# Mutating a nanobody against a Chryseobacterium general stress protein

The starting design is a 116-residue nanobody modelled across the strands and neighbouring loops and helices of its target, a general stress protein with an FMN-binding split barrel domain from the Chryseobacterium group.

Target sequence: MKKASLKTIAERMKNLDFCMMVTQDGKQVSHSRPMSNNGKVEYDGDSWFFSYEDSHKVDQIMNNHHVNLIYQTDDLLFIECIGAGEIIQDKDTLKEKWVEDLDQWFPQGIETPGICLIKVRASKVRFWHKEEEGEYTSKS

Starting design: QLQLVESGGGLVQAGGSLRLSCTASGSTYVMGWFRQGPGKEREFVAVISWKRNTKYYVDSVKGRFTISRDNAKNTLYLQMNSLKSEDTAVYYCAALPPGLTDIFYWGKGTRVTVSS

Structure prediction before any mutation:
Amino acid sequence: MKKASLKTIAERMKNLDFCMMVTQDGKQVSHSRPMSNNGKVEYDGDSWFFSYEDSHKVDQIMNNHHVNLIYQTDDLLFIECIGAGEIIQDKDTLKEKWVEDLDQWFPQGIETPGICLIKVRASKVRFWHKEEEGEYTSKS
Amino acid sequence: QLQLVESGGGLVQAGGSLRLSCTASGSTYVMGWFRQGPGKEREFVAVISWKRNTKYYVDSVKGRFTISRDNAKNTLYLQMNSLKSEDTAVYYCAALPPGLTDIFYWGKGTRVTVSS
Repeated sequence: MKKASLKTIAERMKNLDFCMMVTQDGKQVSHSRPMSNNGKVEYDGDSWFFSYEDSHKVDQIMNNHHVNLIYQTDDLLFIECIGAGEIIQDKDTLKEKWVEDLDQWFPQGIETPGICLIKVRASKVRFWHKEEEGEYTSKS
Repeated sequence: QLQLVESGGGLVQAGGSLRLSCTASGSTYVMGWFRQGPGKEREFVAVISWKRNTKYYVDSVKGRFTISRDNAKNTLYLQMNSLKSEDTAVYYCAALPPGLTDIFYWGKGTRVTVSS
């Protein structure tokens, strides 16, 4: 696997509209669901998602922090993010991460009942694009 | 708020086909179909990126179901072929707003019954 910079990864993520987030339940069964992306936010090794505190995926992440994010396109780009999930409820962080695109969908903004953030810190990000491939590994 | 109106459910024999439709009242970003079978939790079926036409399917429907959209009609489709009794469920149209979220907006659902 060729080494890739975080910058290379970020450029490939720029035009992706969604990923599949994979979490594990208490029986180690994998569950996945679509998560929207925002190409206006530059990828820096952390992926941030607004979610509801009482969702199954949040409960699963609280009990097993291993999270995979899977991206694919019709252009034969595939990205796998291997990371750790964390649930964040701190209002200052919610405010910092809020994107204006959400305003028309969530009139109460960060005060939306039950809203939280899921942070996924990548330890490894791999991509395949046609015949090209690369891997970023975090130092932490 | 975005409104989602599904149609096209009904009774069909195994091996048959149905086409579900979902009309959206406003802007769309990522849309999809979920289903809830008898005694089961709601499960993902398929998703499509509205502007990029990128698609993803759960393994159990690959090759049988096709998700598509018509931008002019602001309408999402699910073409379901080679239907099995296991496909019996209430099918829900779902919209995922832009902006790094997993919070779906849901339609009321349309019932599909596959008889043997």

Numbering is sequential along each chain and follows no antibody scheme. The binder's CDR1 and CDR2 loops gather around target D17 and F18, while its framework covers target M20 and P34. CDR3 makes backbone hydrogen bonds with target S36 and F50 and reaches the helix carrying target W105.

All structures and outcomes here are computed, not measured. Each mutant is compared with the template, the best design so far, from which it is made.

## T54D

What does an acidic side chain do in CDR2?

Result: T54D greatly increases predicted affinity and becomes the template. Threonine touches only target F18. Aspartate keeps that contact, reaches target T73 and hydrogen-bonds to the backbone of target D74. This added anchoring probably outweighs binder R52's lost bonds to target N15.

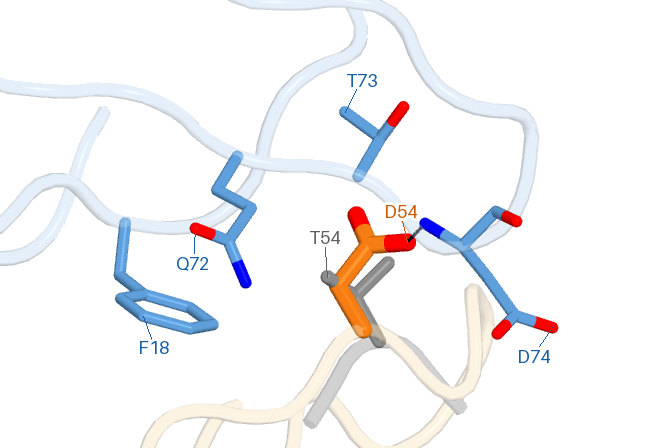
T54D beside target F18, Q72, T73 and D74, with the old side chain gray, the new one orange and target residues blue. In every panel, a dashed line is a polar contact in that particular model; a bond that most other predictions lack is treated as absent in the text.

## L100T

How does a smaller, polar residue fare in CDR3?

Result: Predicted affinity decreases with L100T. Leucine lies against target N37, N38 and V41, and its backbone bonds to target F50. Threonine instead touches target F50 and F106 and gains a backbone bond to S36. Binder positions 100 and 101 both lose their hydrogen bonds to target F50, a likely cause.

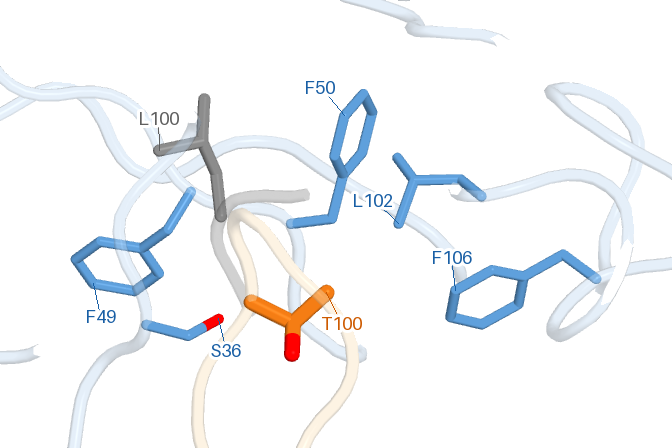
L100T near target S36, F50 and F106, with the old binder laid onto the new pose.

## Y29T

What happens when CDR1 trades a ring for threonine?

Result: Y29T leaves predicted affinity about the same. Tyrosine hydrogen-bonds to target D17 and N37, whereas threonine only grazes D17. Those bonds apparently add little net benefit.

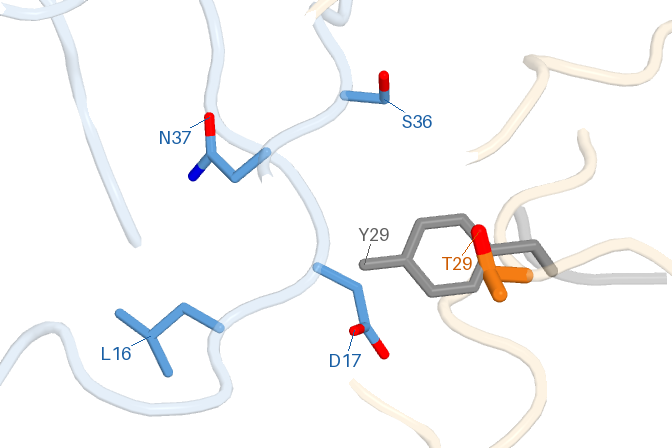
Y29T beside target D17, S36 and N37.

## L96D

How does a negative charge fare at the start of CDR3?

Result: L96D decreases predicted affinity. Leucine rests along target P34, M35 and S36, while aspartate offers only a hydrogen bond to S36. Other CDR3 bonds to target S36 and F50 disappear, suggesting that nonpolar contact here helps seat the loop.

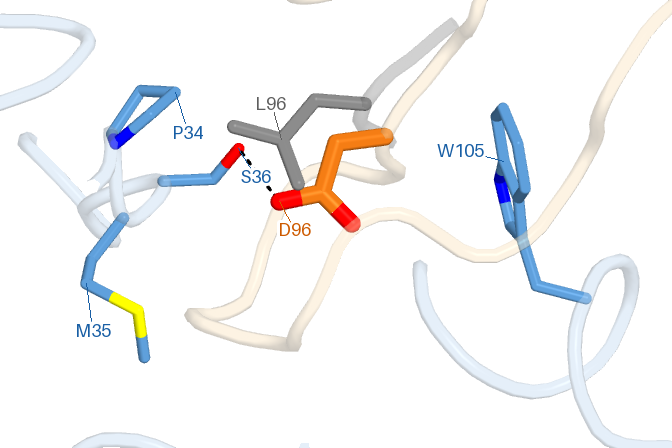
L96D beside target P34, M35 and S36.

## P98N

What follows when a CDR3 proline becomes asparagine?

Result: Predicted affinity holds steady with P98N. Proline touches target D101, and asparagine only skims target N37, N38 and D101. The ring seems dispensable.

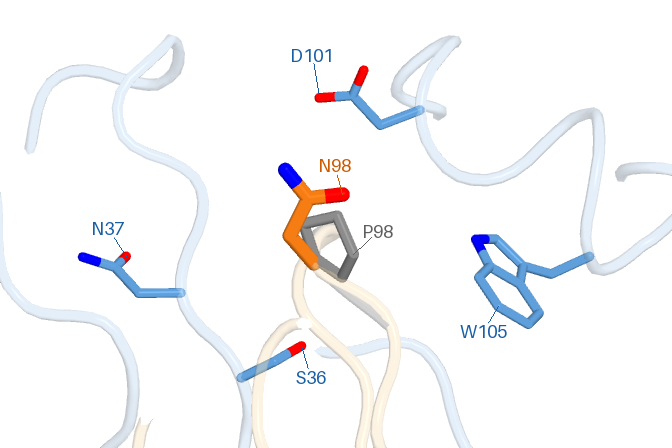
P98N near target N37, D101 and W105.

## S49Y

What does an aromatic ring do in place of a CDR2 serine?

Result: With S49Y, predicted affinity decreases sharply. Serine sits against target D17 and F18. The mutant cannot be placed reliably on the target, so its contacts are unknown, though crowding is a plausible cause.

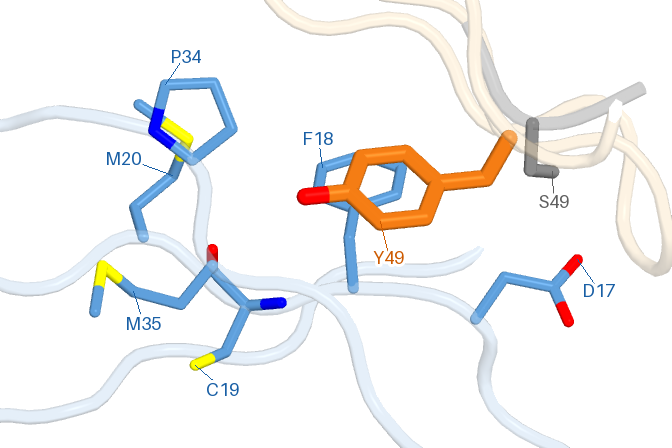
S49Y laid onto the earlier design's pose, near target D17, F18 and P34.

## R52Y

How does tyrosine compare with arginine in CDR2?

Result: R52Y makes little difference to predicted affinity. Arginine contacts target L16 and D17. Tyrosine stays against D17 and hydrogen-bonds to target N15, apparently an even trade.

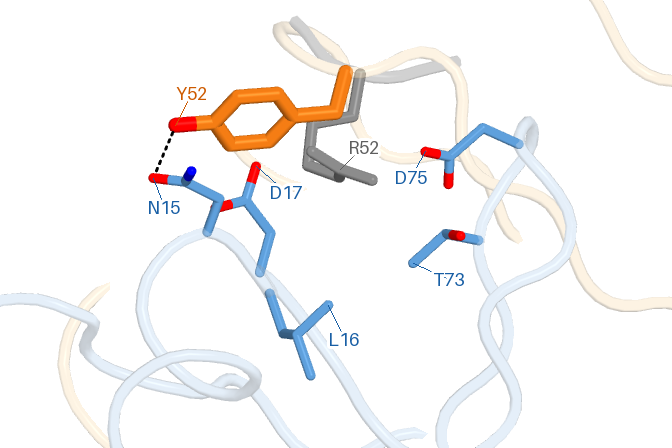
R52Y beside target N15, L16 and D17.

## L100G

What if binder position 100 has no side chain?

Result: Predicted affinity increases, and L100G joins T54D in the template. Glycine gives up leucine's side-chain contacts but keeps the backbone bonds to target S36 and F50, and binder P97 now reaches target L102. The backbone seems to matter most here: glycine may let it settle more easily than leucine does, whereas threonine loses the F50 bond.

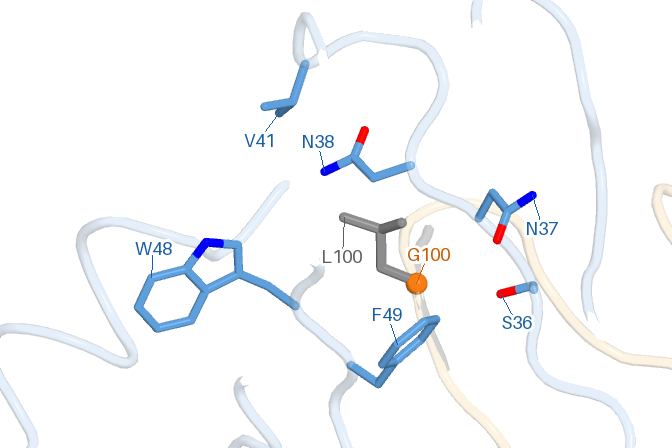
L100G beside target S36, N37, N38 and V41.

## K51R

Does the type of positive side chain matter at binder position 51?

Result: K51R leaves predicted affinity essentially unchanged. Lysine has no lasting target contact, while arginine forms a salt bridge with target D17. The cost of ordering and desolvating it may cancel the gain.

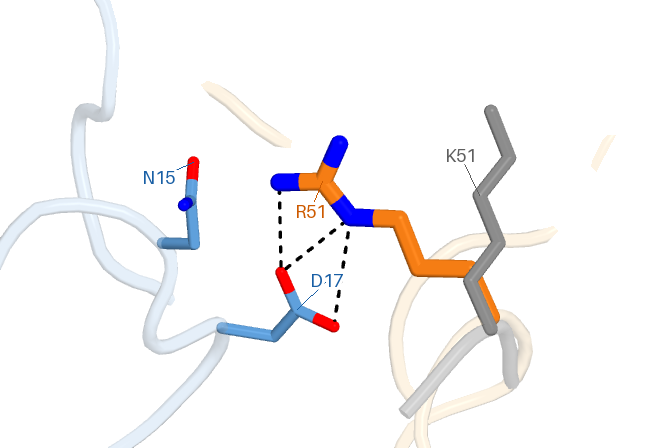
K51R near target N15 and D17.

## P97V

How does valine compare with proline in CDR3?

Result: Predicted affinity stays level with P97V. Valine loses proline's contact with target L102 but retains what may matter more, the backbone bond to target S36 and contact with target W105.

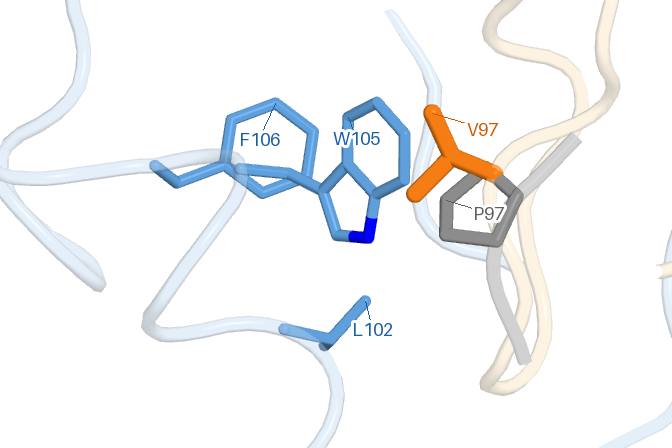
P97V beside target L102, W105 and F106.

## V47W

What does a larger hydrophobic residue do at the edge of CDR2?

Result: V47W causes a large decrease in predicted affinity. Valine touches target F18 and P34, but tryptophan meets only F18. Binder F34 and F44 also lose their hold on the target's M20 and P34 patch, suggesting that the bulky ring pushes the framework away.

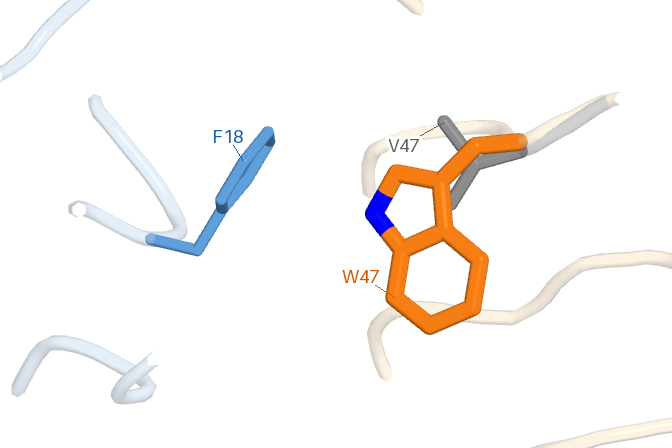
V47W beside target F18, with the old binder laid onto the new pose.

## D54T

What does restoring threonine do now that the template carries G100?

Result: Predicted affinity decreases with D54T. Contact with target F18 remains, but the links to target T73 and the D74 backbone go, as does binder K55's salt bridge to D74. Binder R52 regains its bonds to target N15, which again appear less valuable.

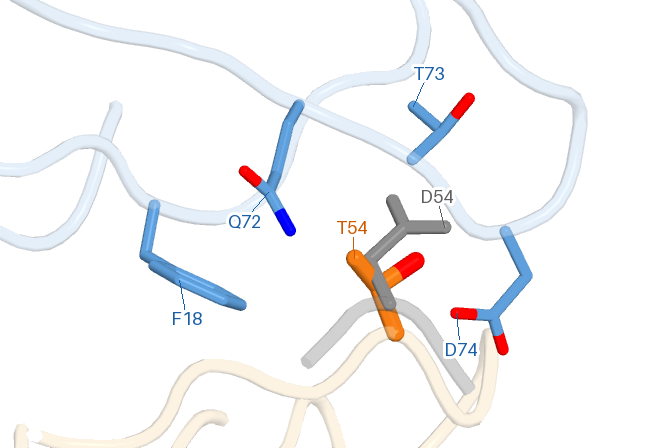
D54T beside target F18, T73 and D74.

## N53G

What does glycine do in CDR2?

Result: N53G has no clear effect on predicted affinity. Asparagine and glycine both merely brush target D74, so there seems to be little contact to lose.

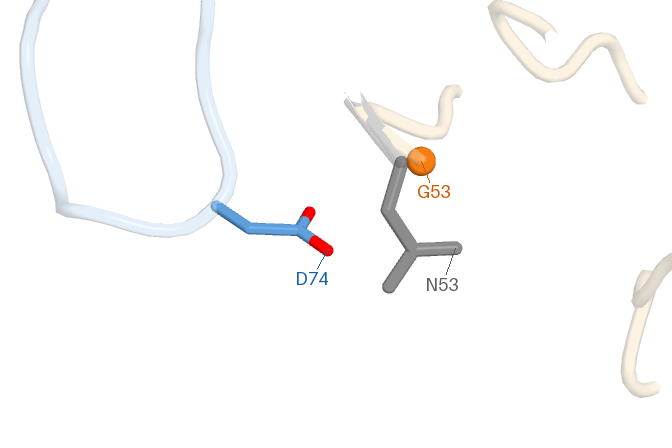
N53G near target D74.

## P97T

How does a polar residue fare at binder position 97?

Result: P97T matches the template in predicted affinity. Like valine, threonine gives up target L102 while preserving the backbone bond to target S36 and contact with W105.

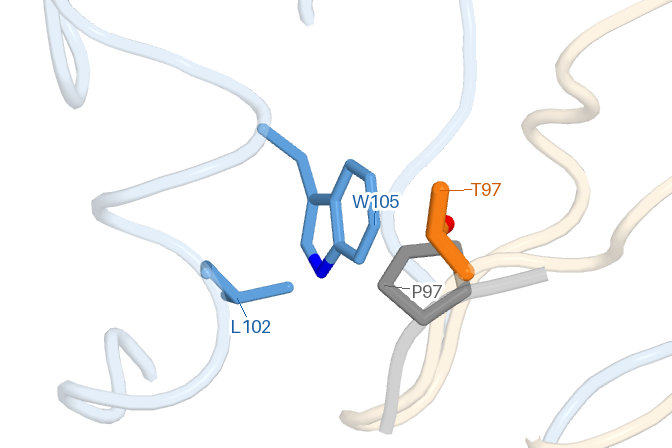
P97T beside target L102 and W105.

## Y29K

What does a positive charge do in CDR1?

Result: Predicted affinity hardly moves with Y29K. Tyrosine's bonds to target D17 and N37 give way to a faint contact with D17, much as with threonine.

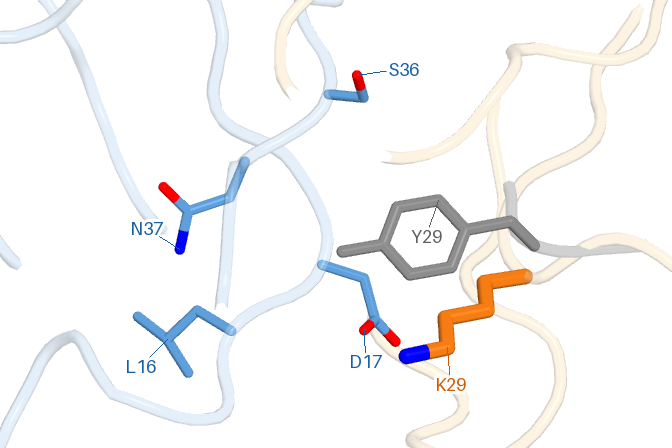
Y29K near target D17, S36 and N37.

## Y29R

How does arginine fare at the same position?

Result: Y29R also leaves predicted affinity about the same. A salt bridge to target D17 replaces tyrosine's hydrogen bonds. As with K51R, pairing a charge with this aspartate brings no evident advantage.

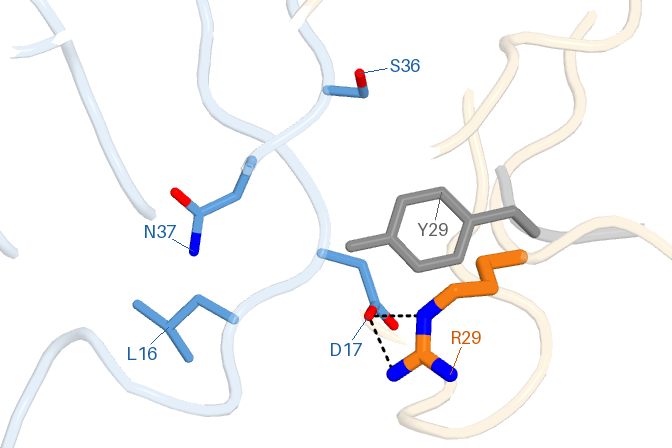
Y29R near target D17, S36 and N37.

## P97Y

What does an aromatic residue do at binder position 97?

Result: With P97Y, predicted affinity remains similar. Tyrosine loses target L102 but keeps the backbone bond to target S36 and contact with W105, suggesting room for varied side chains.

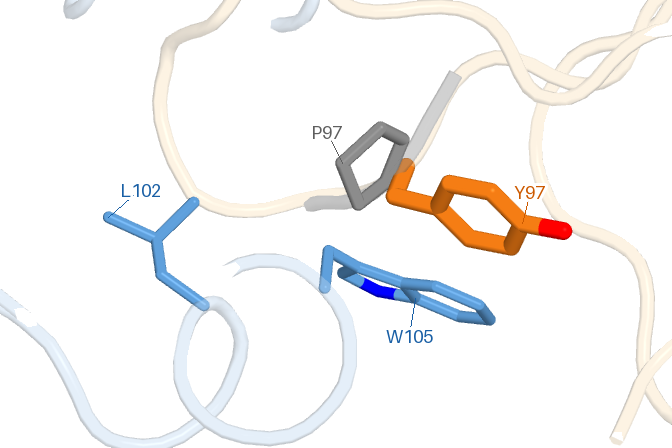
P97Y beside target L102 and W105.

## The design carried forward

The best design carries T54D and L100G, and its predicted affinity is far above that of the starting design. Its interface is modelled with confidence.

Final design: QLQLVESGGGLVQAGGSLRLSCTASGSTYVMGWFRQGPGKEREFVAVISWKRNDKYYVDSVKGRFTISRDNAKNTLYLQMNSLKSEDTAVYYCAALPPGGTDIFYWGKGTRVTVSS

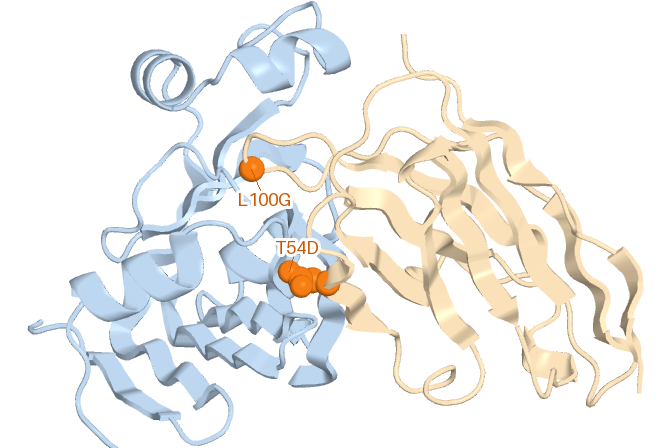
The whole final complex, with the target pale blue, the binder pale orange and the mutations T54D and L100G as orange spheres.

## What this target wants from a binder

The predictions favor a CDR3 whose backbone bonds to target S36 and F50. Glycine suits binder position 100 better than leucine, and threonine does worse than either. At binder position 96, nonpolar leucine is preferred to aspartate. In CDR2, they favor aspartate over threonine at position 54, where it reaches the backbone of target D74.

Around target F18 and P34, the models favor compact binder residues, valine at 47 and serine at 49. Large aromatics there are the clearest thing to avoid. Binder F44, Y56, T101, D102 and I103 also line the interface, with D102 forming a salt bridge to target K57, but no mutant tests them.

Binder positions 29, 51, 52, 53, 97 and 98 tolerate the substitutions tried, and new salt bridges to target D17 bring no clear predicted gain.